Mutations in a minibinder against a Priestia BlaI/MecI/CopY family regulator

The target is a BlaI/MecI/CopY family transcriptional regulator from Priestia.

Target sequence: MKLKTFKIHEKGLKRFFGPLEAEIMLIVWNENNVTIKKVQTLLGGKKSIHFSTIMTVMNRLVQKEILQKKPQGKAFVYICRFTKDEFFEIQLKQLVYELIDEFGSKVIYHALARLQEVDIHLVKKLEQKVKEVKETRL

Starting binder sequence: SRSRREAEARLNSPPARRFRREARDAIERARSGEGRILLAVSYALLVLLVADGTISPESALRIFRRIAA

Modelled complex:
């Protein structure tokens, strides 16, 4: 599996994928195996995406080794090489090692600072609120 | 804002609190500096993904356990 960048400024799966790739990956993870026609139907709704556009993106995901293309009768099916959980495990490990290679011990410092801002701050806010309610009643 | 309140809700659910507690315990027990760095950075990234709704807290815990193994 080969993804070159993690786009931290994006949201959701767009951190890992382009917009159409992200929509397709959600479909394929949910369906287990699909044809291009099935993906087109599930994307379709009120907007139409050409078969060839979907084919190009799905074949690119095969080239990235995220999907596998297999013949089934006279058509092809596309299968996820990894579950969603496996995909994130692989991507996070790779990203962590790339960060360690570039930043070394500063990666620990930045990760801990982020954890304190998000995790500890939220926990401290909640703990303080609970203490205030209990002390008022006692 | 609505976005921040949603992130706080995702991080304060019972499964999210379990994930964060288990991850912190594992980071504290890590025996090597490289192992501790891997777990700490992985934890920070998983917290980010839970906060913005990319993965569930249950998935975050499963992924963290696999990284820690």
């Amino acid at each position: 599996m080969k993804l070159k960048t993690f786009k931290i400024h994006e949201k959701g799966l767009k951190r890992f994928f382009g917009p159409l790739e992200a929509e397709i990956m959600l479909i394929v993870w949910n369906e287990n195996n699909v044809t291009i026609k099935k993906v087109q139907t599930l994307l379709g709704g009120k907007k139409s995406i050409h078969f060839s556009t979907i084919m190009t993106v799905m074949n690119r995901l095969v080239q990235k080794e995220i999907l596998q293309k297999k013949p089934q009768g006279k058509a092809f099916v596309y299968i996820c090489r990894f579950t969603k959980d496996e995909f994130f495990e692989i991507q996070l490990k790779q990203l962590v090692y790339e960060l360690i290679d570039e930043f070394g011990s500063k990666v620990i410092y930045h990760a801990l600072a982020r954890l304190q801002e998000v995790d500890i701050h939220l926990v401290k806010k909640l703990e303080q609120k609970v203490k205030e309610v209990k002390e008022t009643r006692l | 804002s609505r976005s921040r309140r949603e992130a706080e809700a995702r991080l304060n659910s019972p499964p999210a609190r379990r994930f964060r507690r288990e991850a912190r315990d594992a980071i504290e027990r890590a025996r090597s500096g490289e192992g501790r760095i891997l777990l700490a950075v992985s934890y920070a990234l998983l917290v980010l993904l839970v906060a913005d709704g990319t993965i569930s807290p249950e998935s975050a815990l499963r992924i963290f356990r696999r990284i820690a193994a």

All structures and binding outcomes here are computed predictions, and none has been checked by experiment.

Step 1 mutates the binder's Ile37 to Leu and Thr54 to Ser, and the variant is predicted to bind less tightly than the starting design, which is kept. Ile37, in the binder's third helix, rests on target Ile100 and Ile108, while Thr54, in the following loop, touches target Gly12 and Phe88. The variant has no reliable pose. Both mutations give up a beta-branched shape that may suit these spots, but their effects cannot be separated.

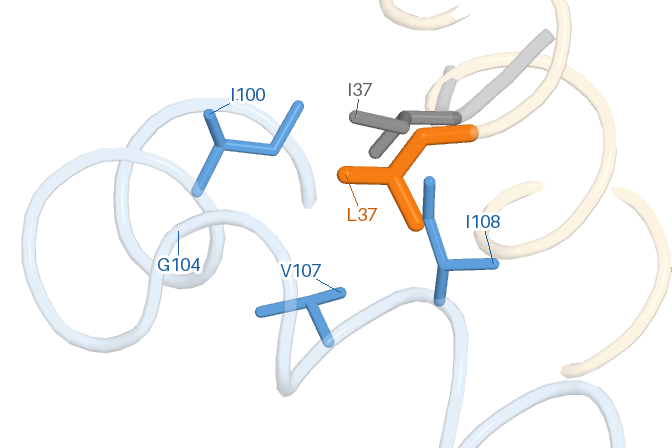
Ile37 to Leu, with the variant laid onto the earlier pose near target Ile100, Val107 and Ile108; in close-ups the old side chain is gray, the new one orange and target residues blue. The close-ups each come from a single predicted structure, whose polar contacts are dashed; the description keeps to bonds found in a majority of the models.

In step 2, Arg36 to Phe boosts predicted binding and gives a new best design so far. At this third-helix position, arginine makes no lasting contact, whereas the ring lies against target Leu126 and Lys129. It probably buries nonpolar surface while removing a positive charge near the lysine, outweighing the loss of binder Ile37's contact with target Ile108.

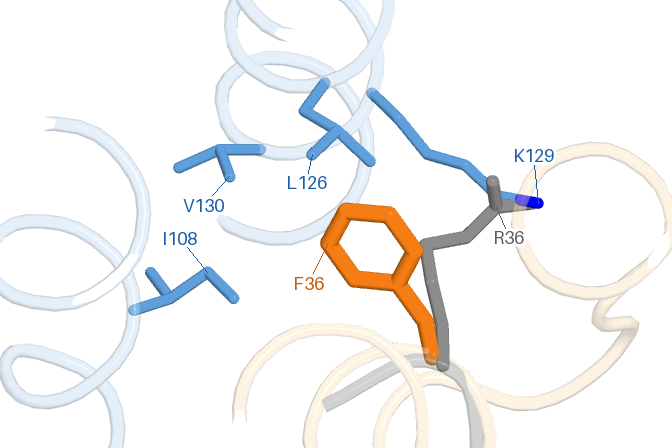
Arg36 to Phe, with the old binder laid onto the new pose near target Ile108, Leu126, Lys129 and Val130.

Step 3 evaluates Ala30 to Trp with Asp52 to Arg, which hurts predicted binding badly and is discarded. Ala30 sits in a binder loop with no regular target contact. Asp52, ending the third helix, forms a salt bridge with target Arg15 and a hydrogen bond to the backbone of target Gly12. Reversing its charge could repel Arg15, though without a dependable pose the tryptophan cannot be excluded as a cause.

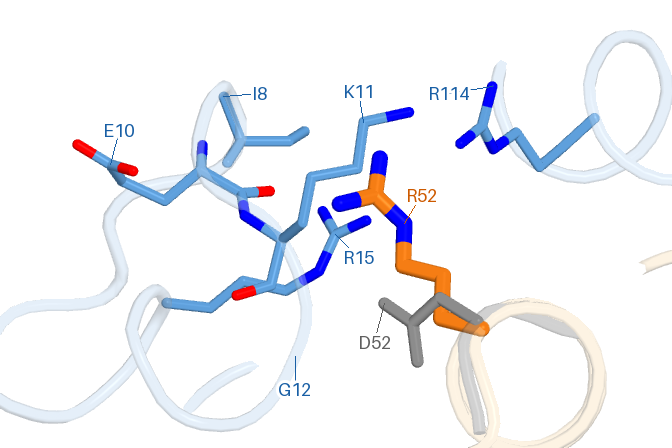
Asp52 to Arg, with the variant laid onto the earlier pose near target Lys11, Gly12, Arg15 and Arg114.

In step 4, Phe36 to Arg with Ser42 to Ala appears strongly unfavorable to predicted binding, so Phe36 and Ser42 stay. The variant cannot be placed with confidence. Reverting position 36 removes the ring that step 2 set against target Leu126 and Lys129, a likely part of the loss. Ser42 only grazes target Val96, and its share is unknown.

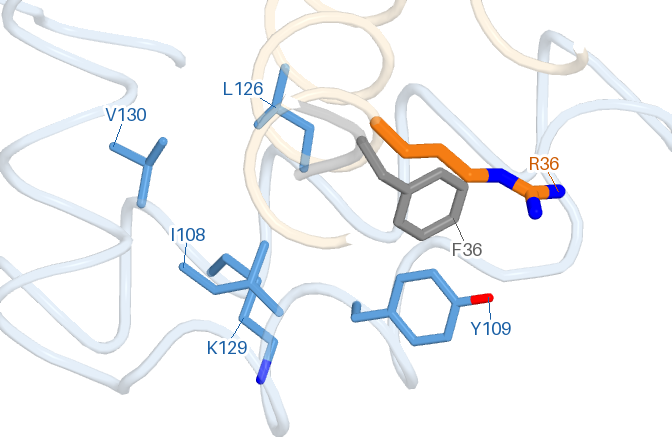
Phe36 to Arg, shown with target Ile108, Leu126, Lys129 and Val130.

Step 5 makes Leu46 to Phe and Asp52 to Ser, and the modelled interface is much worse than that of the best design so far. Neither is kept, and the pose is uncertain. In the third helix, Leu46 meets target Leu92, where a ring might be too bulky, while serine at 52 cannot supply the charge that pairs with target Arg15.

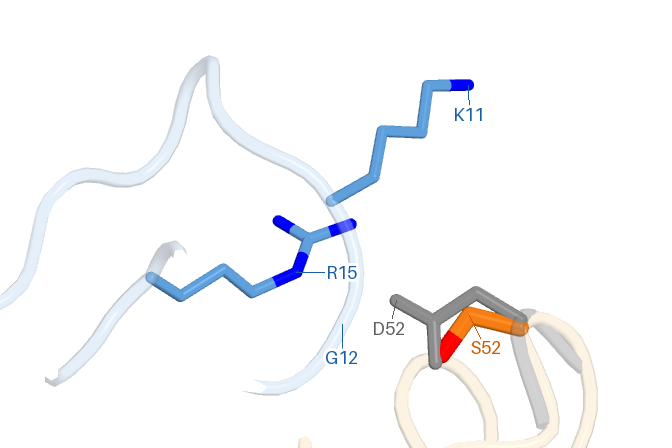
Asp52 to Ser, with the variant laid onto the earlier pose near target Lys11, Gly12 and Arg15.

The step 6 variant, Arg20 to Ile with Glu28 to Trp, is expected to bind far less tightly and is dropped. Both positions lie in the binder's second helix. Arg20 only brushes target Val118 and Asp119, but Glu28 has a salt bridge to target Lys125 that tryptophan cannot make. That loss may contribute, although no trustworthy pose is available to show it.

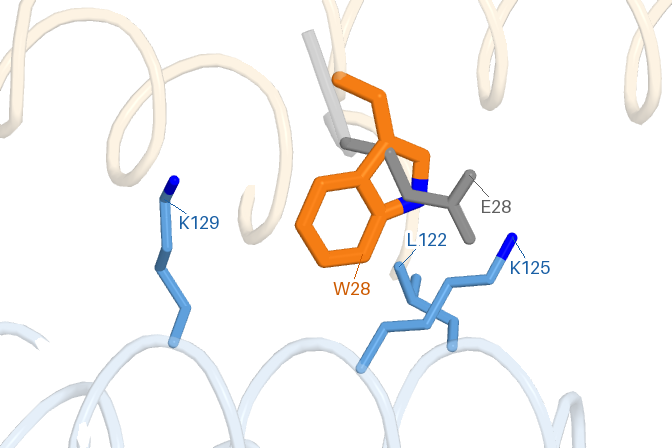
Glu28 to Trp, shown with target Leu122, Lys125 and Lys129.

In step 7, Glu34 to Arg with Leu45 to Glu greatly boosts predicted binding, and both enter the best design so far. Midway along the third helix, Glu45 keeps leucine's packing against target Leu92 and Leu95 and adds salt bridges to target Arg15 and Arg114. Binder Asp52 meanwhile loses its bridge to Arg15. Near the start of the helix, Arg34 lightly touches target Tyr97, Ile100 and Leu138, where glutamate had no stable contact. An acid between two arginines is the likelier source of the gain, but neither mutation is tested alone.

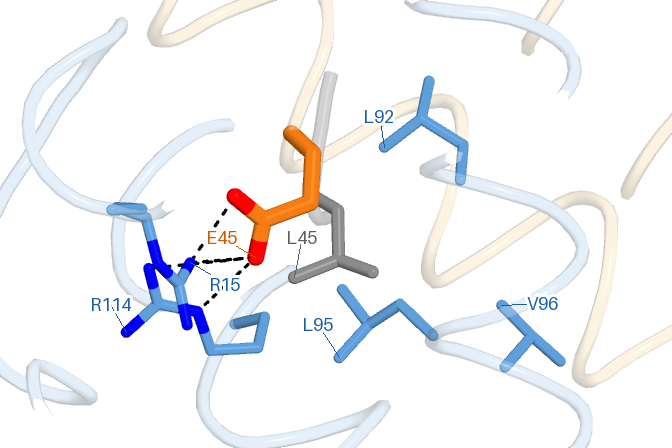
Leu45 to Glu, shown with target Arg15, Leu92, Leu95 and Arg114.

Step 8 evaluates Phe36 to Leu with Leu38 to Phe, which hurts predicted binding and is not carried forward. Phe36 by now spans target Ile108, Leu126, Lys129 and Val133, while leucine reaches only Lys129 and Val130. Phe38 keeps target Val96 but trades Lys93 for Tyr97. The smaller side chain at 36 may cover its patch less well, though contacts also shift further along the helix.

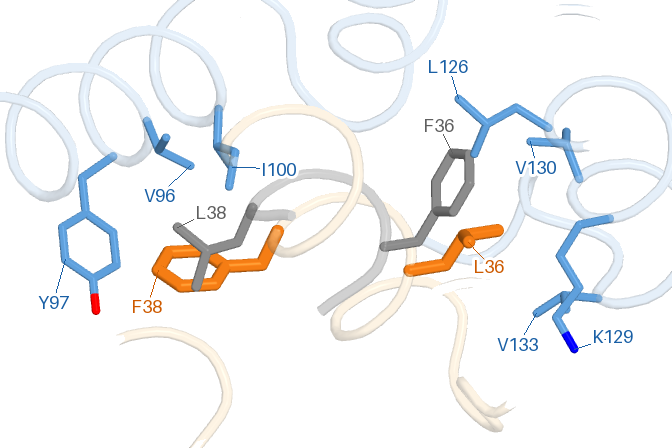
Phe36 to Leu and Leu38 to Phe, shown with target Val96, Tyr97, Leu126, Lys129 and Val130.

In step 9, Ser59 to Arg appears unfavorable to predicted binding, and serine stays. In the binder's fourth helix, Ser59 hydrogen bonds to target Asp85. Arginine makes a salt bridge there but also brings its charge close to target Lys84, and binder Thr54 loses its hold on Lys84 and Phe88. Repulsion and the disturbed loop probably cost more than the bridge returns.

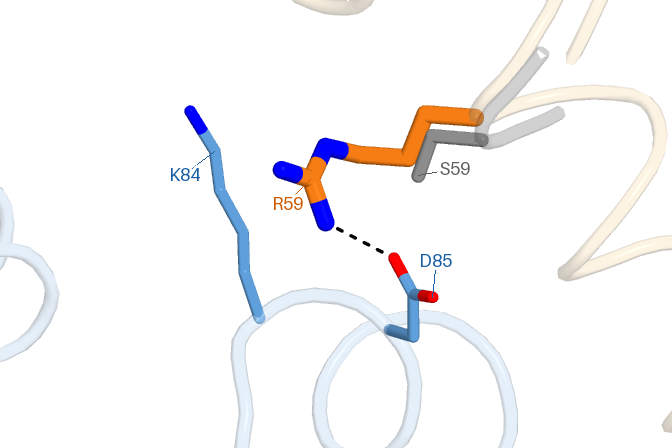
Ser59 to Arg, shown with target Lys84 and Asp85.

Step 10 makes Val41 to Phe, and the modelled interface is about equal to that of the best design so far, so it is not adopted here. Valine, in the third helix, contacts target Val96 and Ala111, and the ring adds Leu95, Leu99 and His110. Binder Ala40 loses target Leu115, which may offset this. The pocket seems to have room for a ring without rewarding bulk alone.

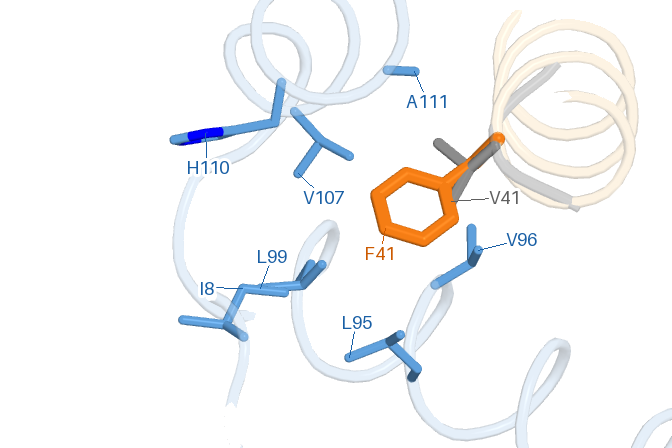
Val41 to Phe, shown with target Leu95, Val96, Leu99, His110 and Ala111.

The step 11 variant, Thr54 to Trp with Ile55 to Tyr, is expected to bind far less tightly and is discarded. Trp54 reaches target Leu26 but leaves Phe88, and Tyr55 adds a hydrogen bond to target Asp85. Binder Ser59 loses its own bond to Asp85, and binder Ile63 comes away from Phe88. Two large rings in this loop plausibly displace the neighboring fourth helix.

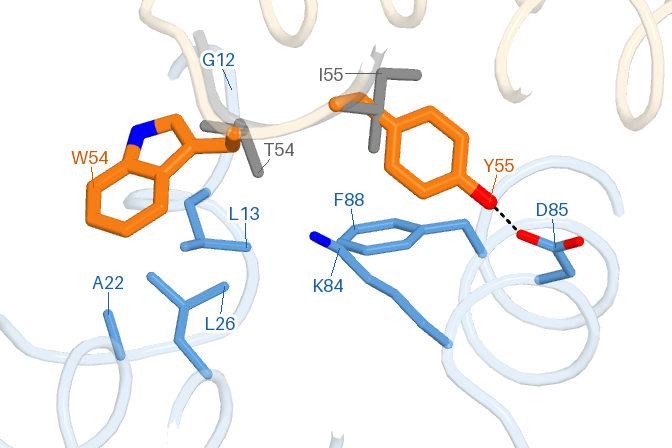
Thr54 to Trp and Ile55 to Tyr, shown with target Leu13, Leu26, Lys84, Asp85 and Phe88.

In step 12, Val41 to Phe with Leu48 to Asp boosts predicted binding, and both join the best design so far. Phe41 sits among target Val96, Leu99, Val107, His110, Ala111 and Arg114. Further along the third helix, Asp48 exchanges leucine's contact with target Val118 for a salt bridge to Arg114. Since Phe41 alone is neutral in step 10, the gain points to Asp48, possibly in cooperation with the ring.

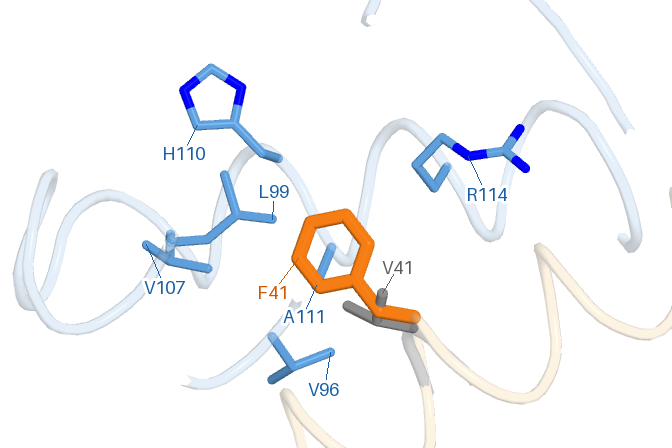
Val41 to Phe, shown with target Val96, Leu99, Val107, His110, Ala111 and Arg114.

Step 13 evaluates Arg24 to His with Ile37 to Asp, which hurts predicted binding severely, and neither is kept. His24, in the second helix, still touches target Leu122 but lacks arginine's salt bridge to target Asp119. Ile37 nestles against target Ile100, Val107 and Ile108, a patch that aspartate scarcely engages. Putting a charge on this nonpolar surface is probably the larger problem.

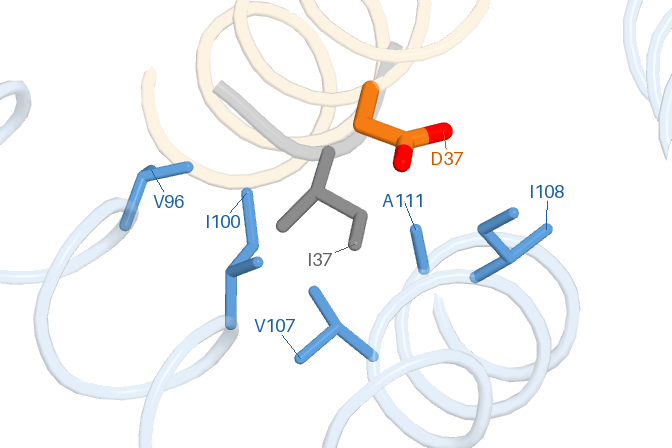
Ile37 to Asp, shown with target Val96, Ile100, Val107 and Ile108.

In step 14, Asp52 to Leu with Ile67 to Trp appears strongly unfavorable to predicted binding and is set aside. Asp52 now hydrogen bonds to the backbone of target Leu13, which leucine's side chain cannot do; it merely skims target Gly12. Near the end of the fourth helix, Trp67 retains target Leu92 and Lys93 but loses Glu89. Either change could be responsible.

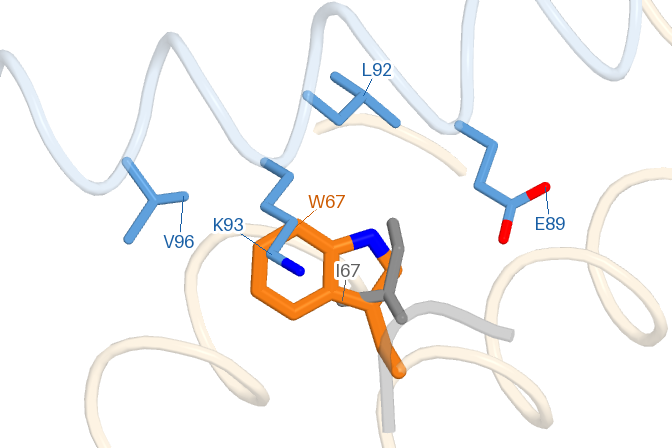
Ile67 to Trp, shown with target Glu89, Leu92, Lys93 and Val96.

Step 15 makes Asp52 to Asn and Ile63 to Tyr, and the modelled interface is much worse, so both are dropped. Despite its similar shape, Asn52 holds no consistent contact. Tyr63, in the fourth helix, hydrogen bonds to target Asp85 but loses Glu89. Binder Ser59 loses Asp85, and binder Thr54 and Ile55 leave target Phe88, suggesting that this whole end of the interface loosens.

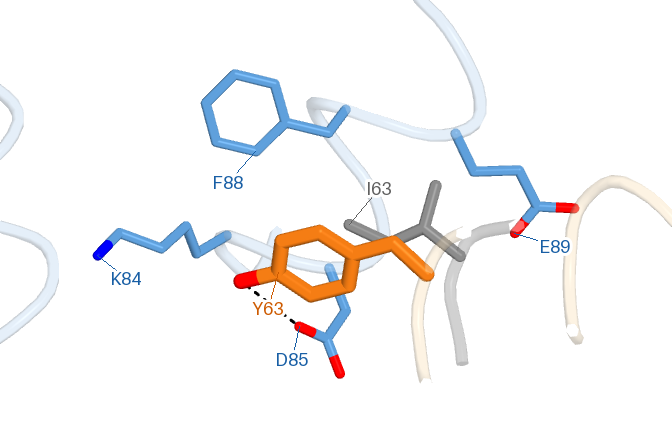
Ile63 to Tyr, shown with target Lys84, Asp85, Phe88 and Glu89.

The step 16 variant, Arg24 to Val with Glu45 to Asp, is expected to bind about as tightly as the best design so far, which is retained. Asp45 preserves the salt bridges to target Arg15 and Arg114 and the contact with Leu92, so charge seems to matter more than length. Val24 keeps target Leu122 without the bridge to Asp119, suggesting that this bridge is dispensable and that Asp37 drives the loss in step 13.

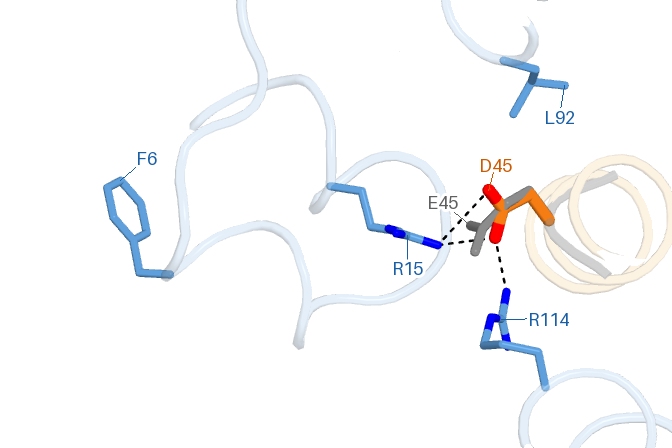
Glu45 to Asp, shown with target Arg15, Leu92 and Arg114.

In step 17, Phe41 to Leu with Arg62 to Tyr leaves predicted binding about as it was and is not adopted. Leu41 gives up target Leu99 and Val107 but holds the rest of the pocket. In the fourth helix, Tyr62 lies against target Asp85 in place of arginine's salt bridge. Unless the two effects cancel, neither the ring at 41 nor the charge at 62 is essential.

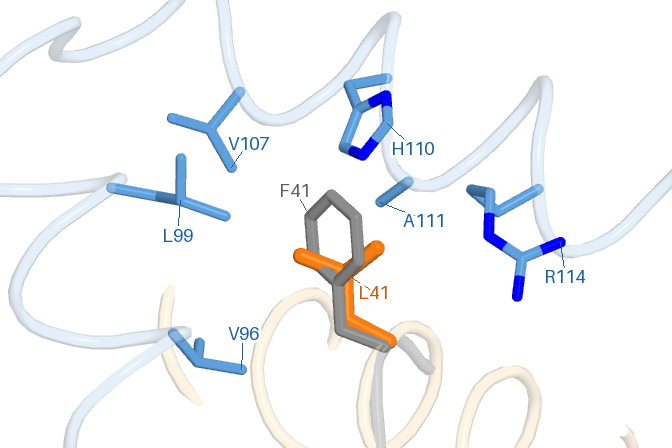
Phe41 to Leu, shown with target Val96, Leu99, Val107, His110, Ala111 and Arg114.

Step 18 evaluates Ser59 to Thr, which hurts predicted binding, so serine stays. Threonine also has a hydroxyl, yet it loses the hydrogen bond to target Asp85 and hardly touches that residue. Its extra methyl group may prevent the needed geometry. Together with step 9, this suggests a site with little room for anything larger than serine.

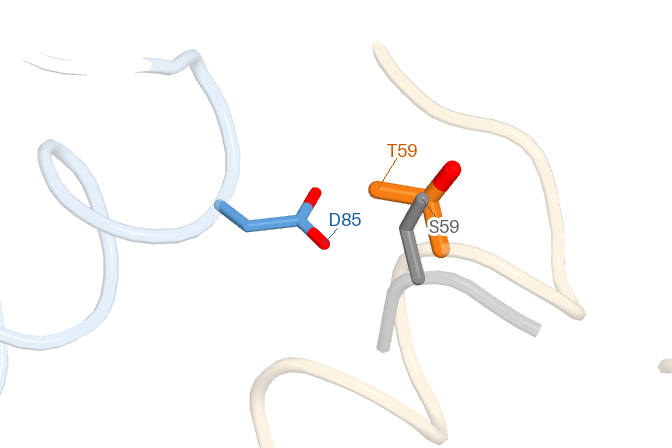
Ser59 to Thr, shown with target Asp85.

In step 19, Ile27 to Lys with Arg62 to Ile appears strongly unfavorable to predicted binding and is discarded. No convincing pose emerges. Lysine puts a charge where Ile27, in the second helix, meets target Leu122, and Ile62 cannot form a salt bridge with target Asp85. Because step 17 tolerates losing that bridge, Lys27 or isoleucine's branched shape at 62 is the likelier cause.

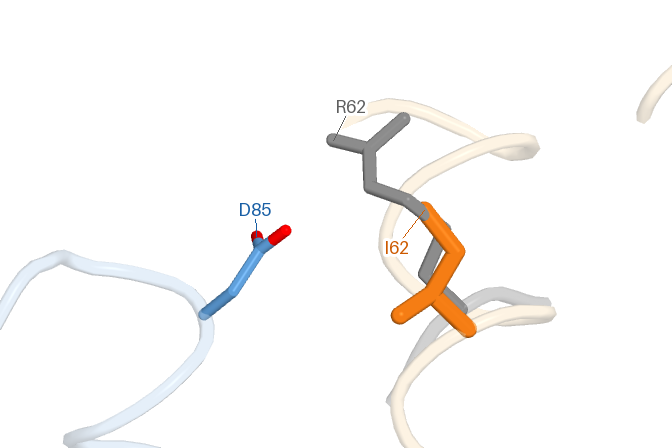
Arg62 to Ile, with the variant laid onto the earlier pose near target Asp85.

The best design overall comes from step 12 and carries Glu34 to Arg, Arg36 to Phe, Val41 to Phe, Leu45 to Glu and Leu48 to Asp. It is predicted to bind far better than the starting design, with a confidently modelled interface.

Final binder sequence: SRSRREAEARLNSPPARRFRREARDAIERARSGRGFILLAFSYAELVDLVADGTISPESALRIFRRIAA

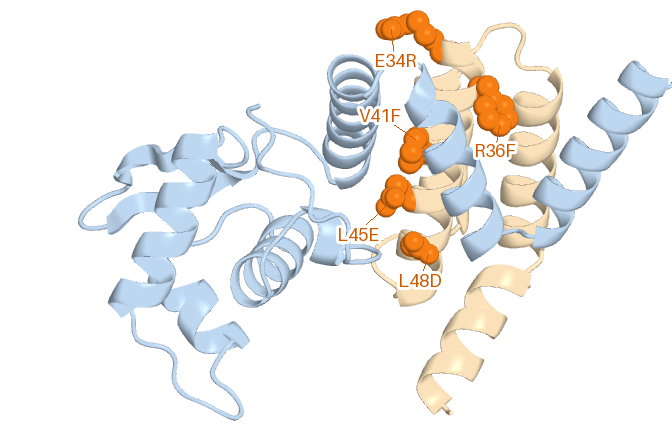
The whole final complex, with the target pale blue, the binder pale orange and side chains that differ from the start as orange spheres.

Against this target, the predictions favor a third helix that is nonpolar toward its start and acidic toward its end. Binder position 36 does best with phenylalanine, against target Ile108, Leu112 and Leu126, and position 37 with isoleucine, against Ile100, Val107 and Ile108. Position 41 accepts nonpolar side chains of different sizes beside target Val96 and Ala111. The predictions also favor glutamate or aspartate at 45, paired with target Arg15 and Arg114, and aspartate at 48, paired with Arg114. Asp52 is worth keeping for its hydrogen bond to the target backbone: every variant replacing it fares much worse, though each carries a second mutation.

Around target Lys84, Asp85 and Phe88, the predictions favor a compact fit, with serine at binder position 59 and the original Thr54, Ile55 and Ile63. The salt bridges from binder Arg24 and Arg62 look more negotiable. The things to avoid are charges on the nonpolar contacts at 27 and 37, larger side chains at 59, and large rings at 54, 55, 63 and 67, bearing in mind that only the warning about 59 rests on single mutations.